# Nanobody variants against a VRR-NUC domain-containing protein

The target is a VRR-NUC domain-containing protein: MDYGVTSIKVIYKKSLKTLKNKSKKSFRNDLRRGYPSFKSLMERENMREKAIEKKLVQAVKAAGGIAPKFTSPGFDGMPDRIILLPGGHMGFAEVKAPGEKPRPLQLARHRILRGLGFRVYVLDDERQIGGILDEIRTT

Starting nanobody, numbered sequentially: QLQLVESGGGLVQAGGSMRLSCAASGTFKIIFMGWHRQAPGKQRELVAKITGGIITYDDSVKGRFTISRDNTKNTVYLQMNSLKVEDTAVYYCAAIVLTEVATFYWGQGTQVTVSS

A model of the two together, with the target as the first chain:
Amino acid sequence: MDYGVTSIKVIYKKSLKTLKNKSKKSFRNDLRRGYPSFKSLMERENMREKAIEKKLVQAVKAAGGIAPKFTSPGFDGMPDRIILLPGGHMGFAEVKAPGEKPRPLQLARHRILRGLGFRVYVLDDERQIGGILDEIRTT
Amino acid sequence: QLQLVESGGGLVQAGGSMRLSCAASGTFKIIFMGWHRQAPGKQRELVAKITGGIITYDDSVKGRFTISRDNTKNTVYLQMNSLKVEDTAVYYCAAIVLTEVATFYWGQGTQVTVSS
């Protein structure tokens, strides 16, 4: 299977665009009833996810590592970040807003990565970070 | 972009030996290199890897296979000794390259066939 990095980025952007388009009707309904708009809901969930991701990056840095964004040419739905700790220890992290679960494609990608011998973590609560790093460090 | 060029596969009799090579083109920082294999009807699985100087082998190949790396050439080798029919598979080189992001690359694969 031979996919380019550009293909992964394009597919990712199309998926985001599709999500926004599906919610236009809901956005109008929310305005009528005084509920937060779809844009406001997306912004809040993005902020929550981003806050957890920032704490992950900070905790990895404090542990002497780095957590760069991860890409895989030809594969949509791969985890957001790779965690690299001193000594060559590594794991993948899928960051989600609190209570959110990976999409079916992401779950399929996690199974592939685990079958290839990699550790993959779903992170939706900053309290998980310490345990994740401890597990990666001992492997 | 990075290219992984695999070589060394082919047909060998059981008990024989074979050496695979995988050269990564370019001047990228490579934080992971490894070999995976896919036998007929099975999922691709880890054979051996080098991550930050740590070498890991799948249990089925320990003592028979040796992975090594020439950092000056960005090349990883897999020396396969005491080959068994069950080692028959397509062997894939894999690498993770670090730039602003971490990017995973596969080679195209090389067939290793062990005949009895």

Every structure and every effect on binding described here comes from a computer prediction, and none has been measured.

## The surface around target Phe118

The first design carries F104M in CDR3, and it comes out ahead of the starting nanobody in the prediction. The binder's Phe104 lies against target Phe70, Ser72 and Phe118, with a backbone hydrogen bond to Thr71. Methionine keeps that bond and the aromatic neighbours but leaves Ser72, while binder Ile54 eases away from target Gly87 and Gly88. Lost contacts don't explain a gain, though a flexible side chain may settle better between the rings. F104M is carried forward in the running best.

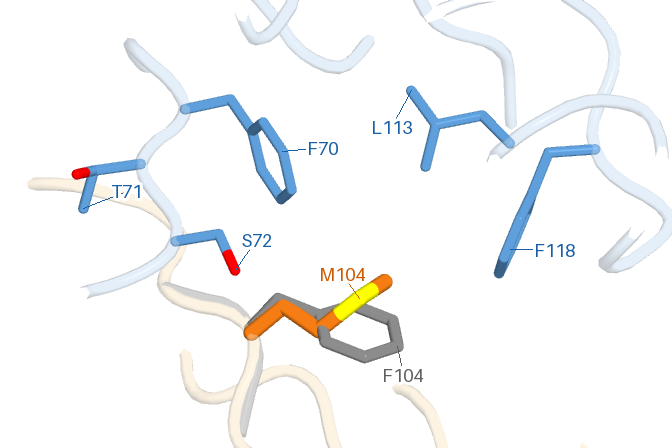
F104M beside target Phe70, Thr71, Ser72 and Phe118, with the old side chain gray, the new one orange and target residues blue. The close-ups each come from a single predicted structure, whose polar contacts are dashed; the text goes by what most predictions agree on, which may be fewer bonds.

With M104I, predicted affinity decreases sharply. Where methionine reaches target Phe70 and Phe118, the isoleucine variant has no reliable placement at all. Phenylalanine, methionine and isoleucine are all hydrophobic, so shape is the likelier cause: only isoleucine branches at the beta carbon, right beside the backbone that bonds to target Thr71.

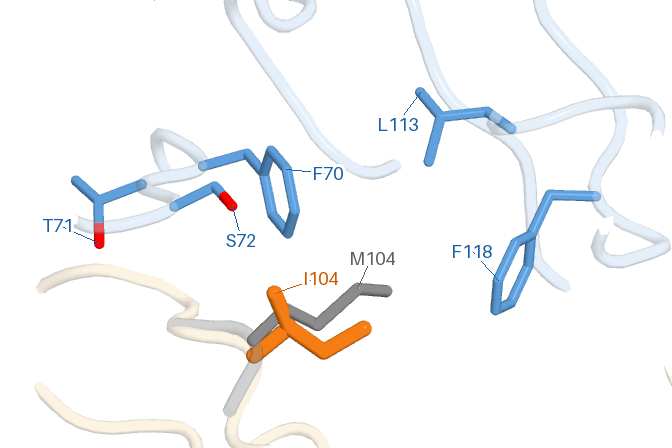
M104I with target Phe70, Thr71 and Phe118.

K49N, in CDR2, falls far behind the running best in the prediction. The binder's Lys49 donates a hydrogen bond to the backbone of target Gly117, and with asparagine the complex becomes uncertain. An amide can also donate such a bond, but this one is probably too short to span the gap.

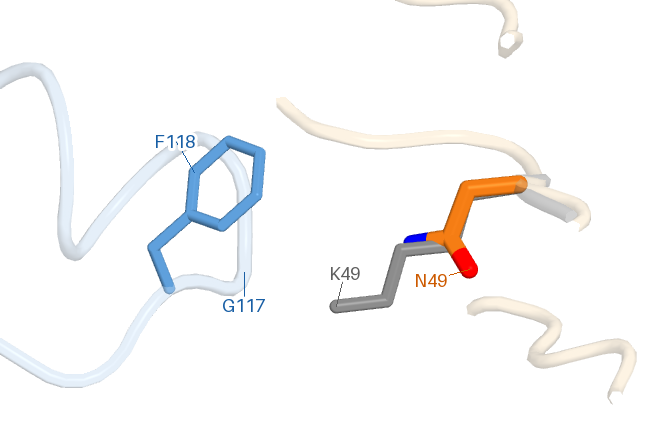
K49N laid onto the earlier design's pose, near target Gly117 and Phe118.

Next is I31L+I96L, which brings a large decrease in predicted affinity. In the running best, Ile31 of CDR1 rests on target Leu84 and Ile96 of CDR3 on target Phe118. The variant cannot be placed with confidence. Leucine preserves size and hydrophobicity, which suggests that branching matters at one or both sites.

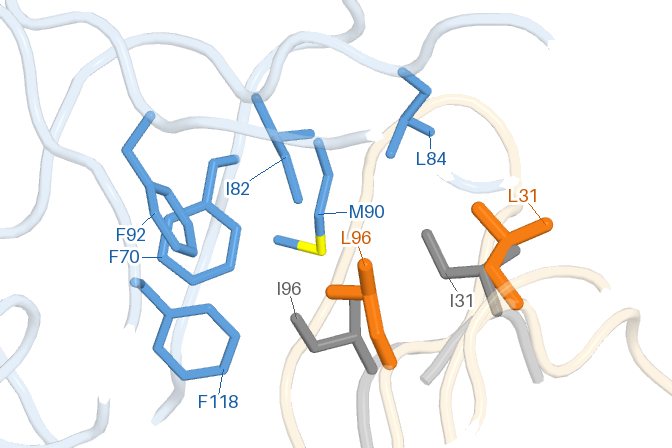
I31L+I96L among target Ile82, Leu84, Phe92 and Phe118.

## CDR3 along the target loop from Ile66 to Pro73

V101N comes out behind in the prediction. Both valine and asparagine lean on target Lys69, so the contacts don't account for the difference. Valine may be the better partner for the hydrocarbon stem of that lysine, since an amide is costly to take out of water.

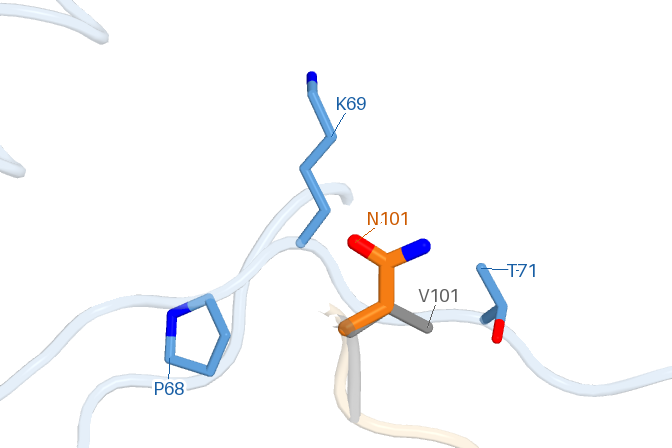
V101N next to target Pro68, Lys69 and Thr71.

Predicted affinity decreases steeply for L98W. The binder's Leu98 nestles against target Ile66 and Pro68, whereas tryptophan yields no dependable arrangement. This small nonpolar patch plausibly has room for leucine but not for a broad, rigid indole.

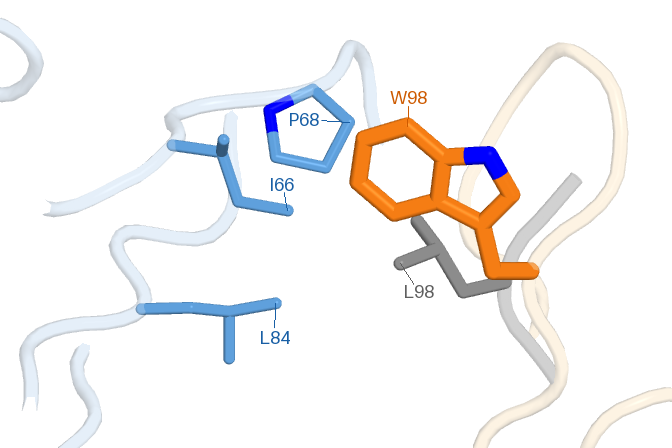
L98W with target Ile66, Pro68 and Leu84.

The design I54L+A102H lands far behind the running best in the prediction. Binder Ile54, over in CDR2, only grazes target Gly87 and His89, while Ala102 pairs its backbone with those of target Lys69 and Thr71. The variant has no trustworthy pose, and this design alone cannot separate the two mutations.

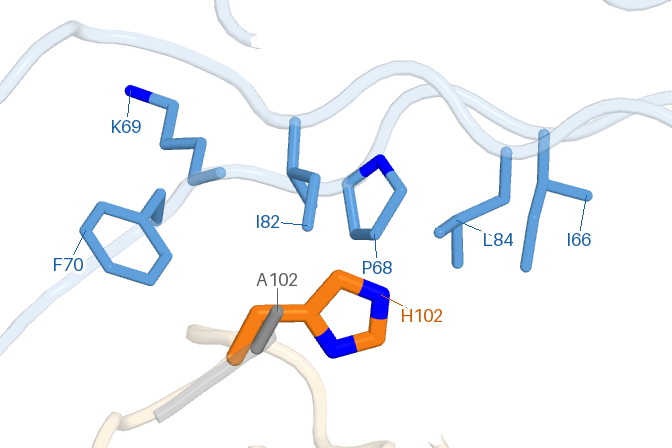
A102H from I54L+A102H, laid onto the earlier design's pose near target Pro68, Lys69 and Phe70.

A102H alone also gives a large decrease in predicted affinity, again without a settled complex. Histidine is thus enough to do the damage, and the effect of I54L remains unknown. The backbone hydrogen bonds to target Lys69 and Thr71 hold binder position 102 close to the surface, probably leaving little space for a ring.

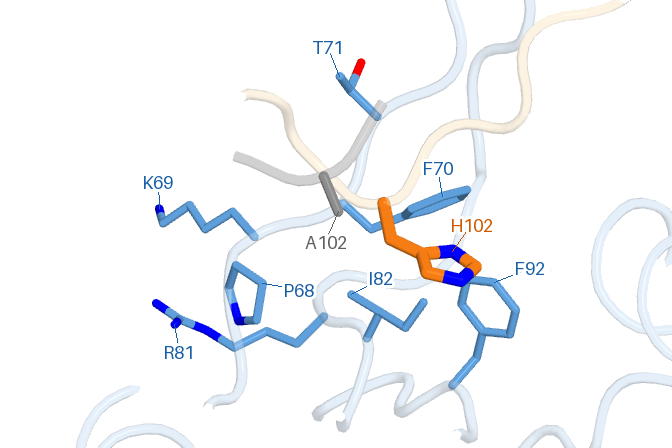
A102H laid onto the earlier design's pose, with target Lys69, Phe70, Thr71 and Ile82.

One residue along, T103Q puts the design far behind in the prediction. The binder's Thr103 sits snugly on target Thr71 and Pro73, which glutamine merely brushes. Binder Ile54 regains its contact with target Gly87 and Gly88, but that does not make up the loss. Compact threonine seems to fit this loop better than a long, mobile amide.

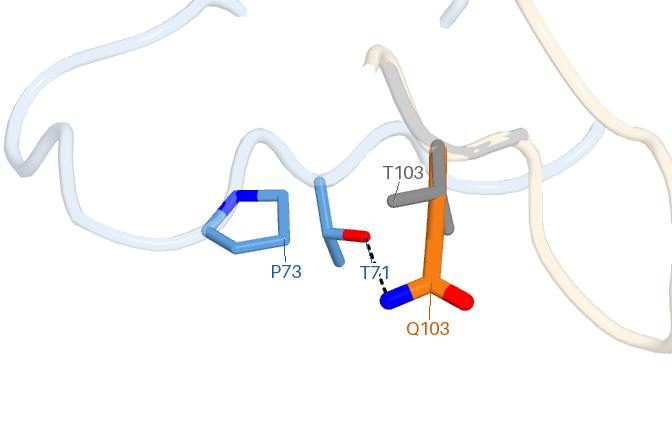
T103Q beside target Thr71 and Pro73.

For T103H, predicted affinity decreases greatly as well. Threonine's fit against target Thr71 and Pro73 gives way to a complex too uncertain to interpret. Both replacements are polar, larger than threonine and unbranched at the beta carbon, so polarity alone appears insufficient here. The running best still carries only F104M.

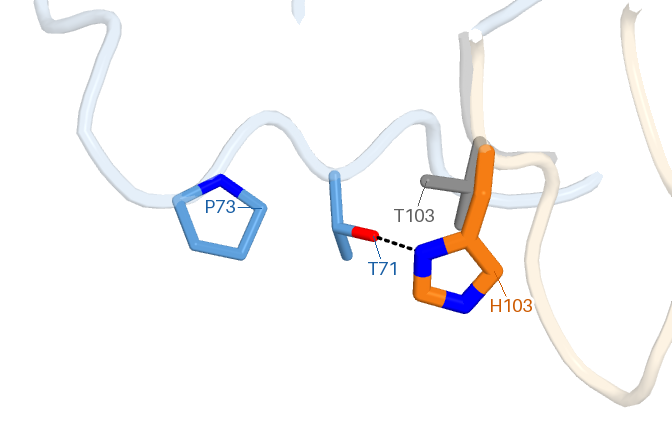
T103H beside target Thr71 and Pro73.

## CDR1 and CDR2 near target Gly88 and Met90

I31V+F32Y, in CDR1, comes out ahead in the prediction. Valine keeps isoleucine's contact with target Leu84. Tyrosine stays on target Phe118, as phenylalanine does, and also reaches Met90, while the binder's framework Leu46 comes to rest on target Gly117. The wider coverage may explain the gain, but neither mutation can be credited separately. Both join the running best.

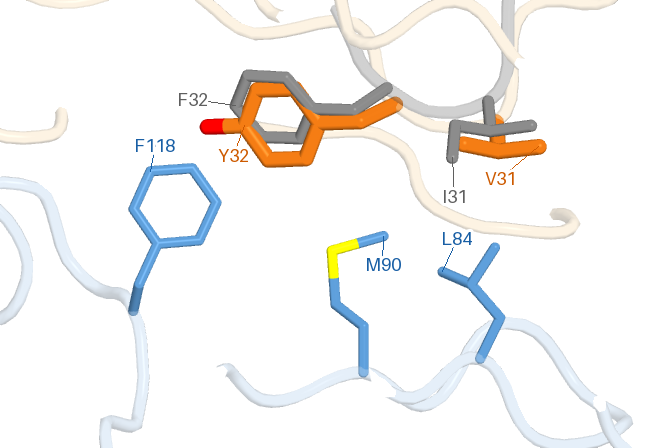
I31V+F32Y with target Leu84, Met90 and Phe118.

With Y32H+G52E, there is a steep decrease in predicted affinity. Beforehand, binder Tyr32 spans target Met90 and Phe118, and Gly52 skims target Gly87 and Gly88. Afterward, no binding mode is well supported. A smaller, more polar ring on a hydrophobic patch could be responsible, as could a charged side chain replacing glycine.

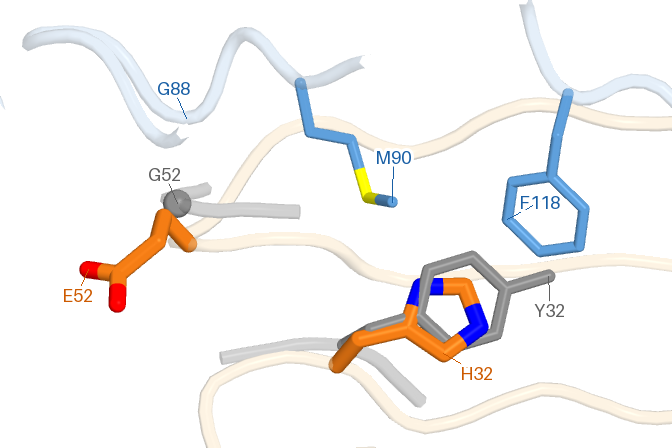
Y32H+G52E near target Gly88, Met90 and Phe118.

The prediction places V31F+I96W far behind the running best. Binder Val31 and Ile96 meet target Leu84 and Phe118 respectively, and with aromatics at both sites the nanobody finds no convincing position. Crowding is a reasonable guess, although either ring might cause it.

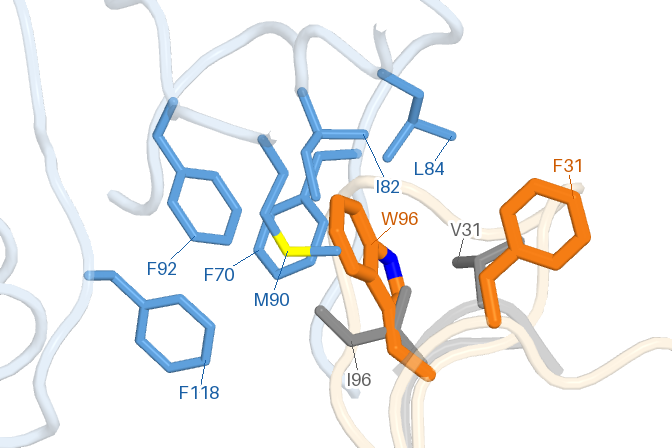
V31F+I96W laid onto the earlier design's pose, among target Phe70, Leu84, Phe92 and Phe118.

G52A decreases predicted affinity by a wide margin. Glycine's faint touch on target Gly87 and Gly88 becomes no lasting contact for alanine. The binder's framework changes too: His36 moves from target Leu116 to Phe118, and Leu46 leaves target Gly117. Such distant effects from a methyl group suggest that glycine permits a CDR2 shape that helps seat the whole nanobody.

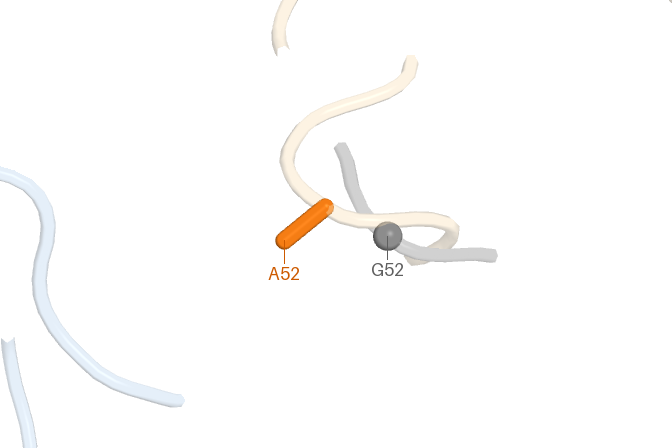
G52A with the old binder laid onto the new pose, and no target residue near enough to draw.

Next door, T51S increases predicted affinity. Serine retains threonine's hydrogen bond to the backbone of target Gly88 but gives up its close packing with Gly88 and Met90. Meanwhile, binder Ile54 settles against target His89. The hydroxyl seems to be the useful part, and dropping the methyl may let CDR2 sit more comfortably. T51S is carried forward.

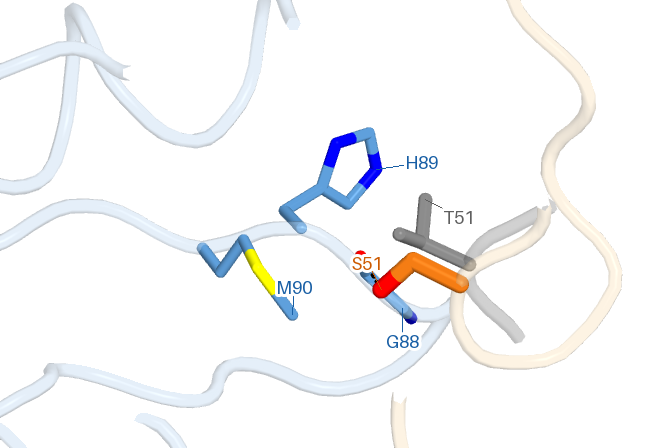
T51S with target Gly88, His89 and Met90.

Y32N+G52R comes out far behind this new running best in the prediction. It replaces the ring lying on target Met90 and Phe118 with a short amide, and puts a long cation where glycine passes close to target Gly87 and Gly88. No reliable complex emerges. Given G52A, losing glycine might suffice, so the cost of Y32N is unclear.

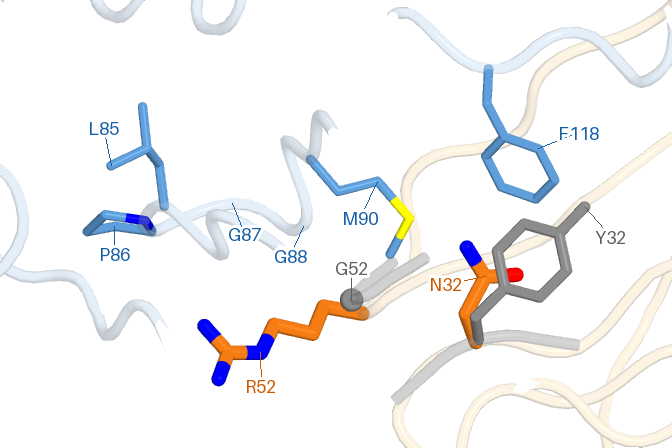
Y32N+G52R laid onto the earlier design's pose, near target Gly87, Gly88, Met90 and Phe118.

Predicted affinity decreases heavily with G52Y. Glycine hardly meets target Gly87 and Gly88, yet tyrosine in its place leaves the binding mode unresolved. Since both a small and a large side chain fare poorly here on their own, the likely requirement is glycine's backbone freedom or its lack of bulk.

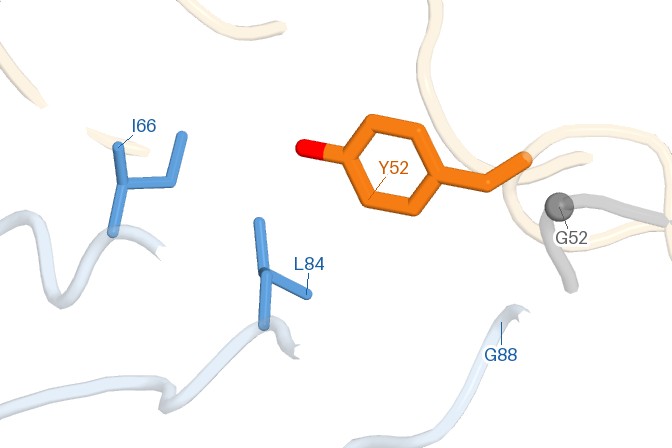
G52Y with target Ile66, Leu84 and Gly88.

## The interface as a whole

The best design overall is I31V+F32Y+T51S+F104M, which comes out far ahead of the start in the prediction and has a confidently modelled interface.

Its sequence: QLQLVESGGGLVQAGGSMRLSCAASGTFKIVYMGWHRQAPGKQRELVAKISGGIITYDDSVKGRFTISRDNTKNTVYLQMNSLKVEDTAVYYCAAIVLTEVATMYWGQGTQVTVSS

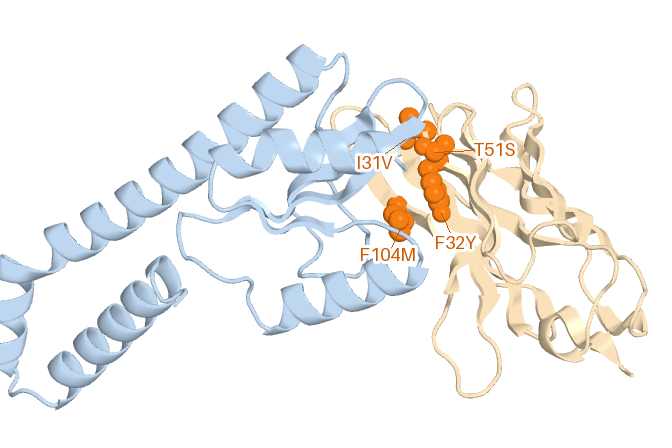
The final complex, with the target pale blue, the binder pale orange and side chains that differ from the start as orange spheres.

The predictions favor a CDR3 that runs closely along the target loop, with the backbones of binder Ala102 and Met104 bonded to target Thr71, and Ala102 also to target Lys69. Modest side chains suit this stretch: Leu98 on target Ile66 and Pro68, Val101 on target Lys69, a small residue at 102 and Thr103 on target Pro73.

Around target Phe118, they favor hydrophobic cover from the binder's flexible Met104, aliphatic Ile96 and aromatic Tyr32, the last accompanied by Val31. Framework residues His36, Arg44, Leu46 and Trp106 surround target Leu116, though no design varies them. In CDR2, the preference is for a long donor, Lys49, reaching the backbone of target Gly117, a small hydroxyl, Ser51, at the backbone of target Gly88, and glycine at 52.

On the same predicted evidence, the binder should avoid isoleucine at 104, asparagine at 49 or 101, bulkier residues at 98, 102 or 103, paired leucines or aromatics at 31 and 96, and replacing Gly52.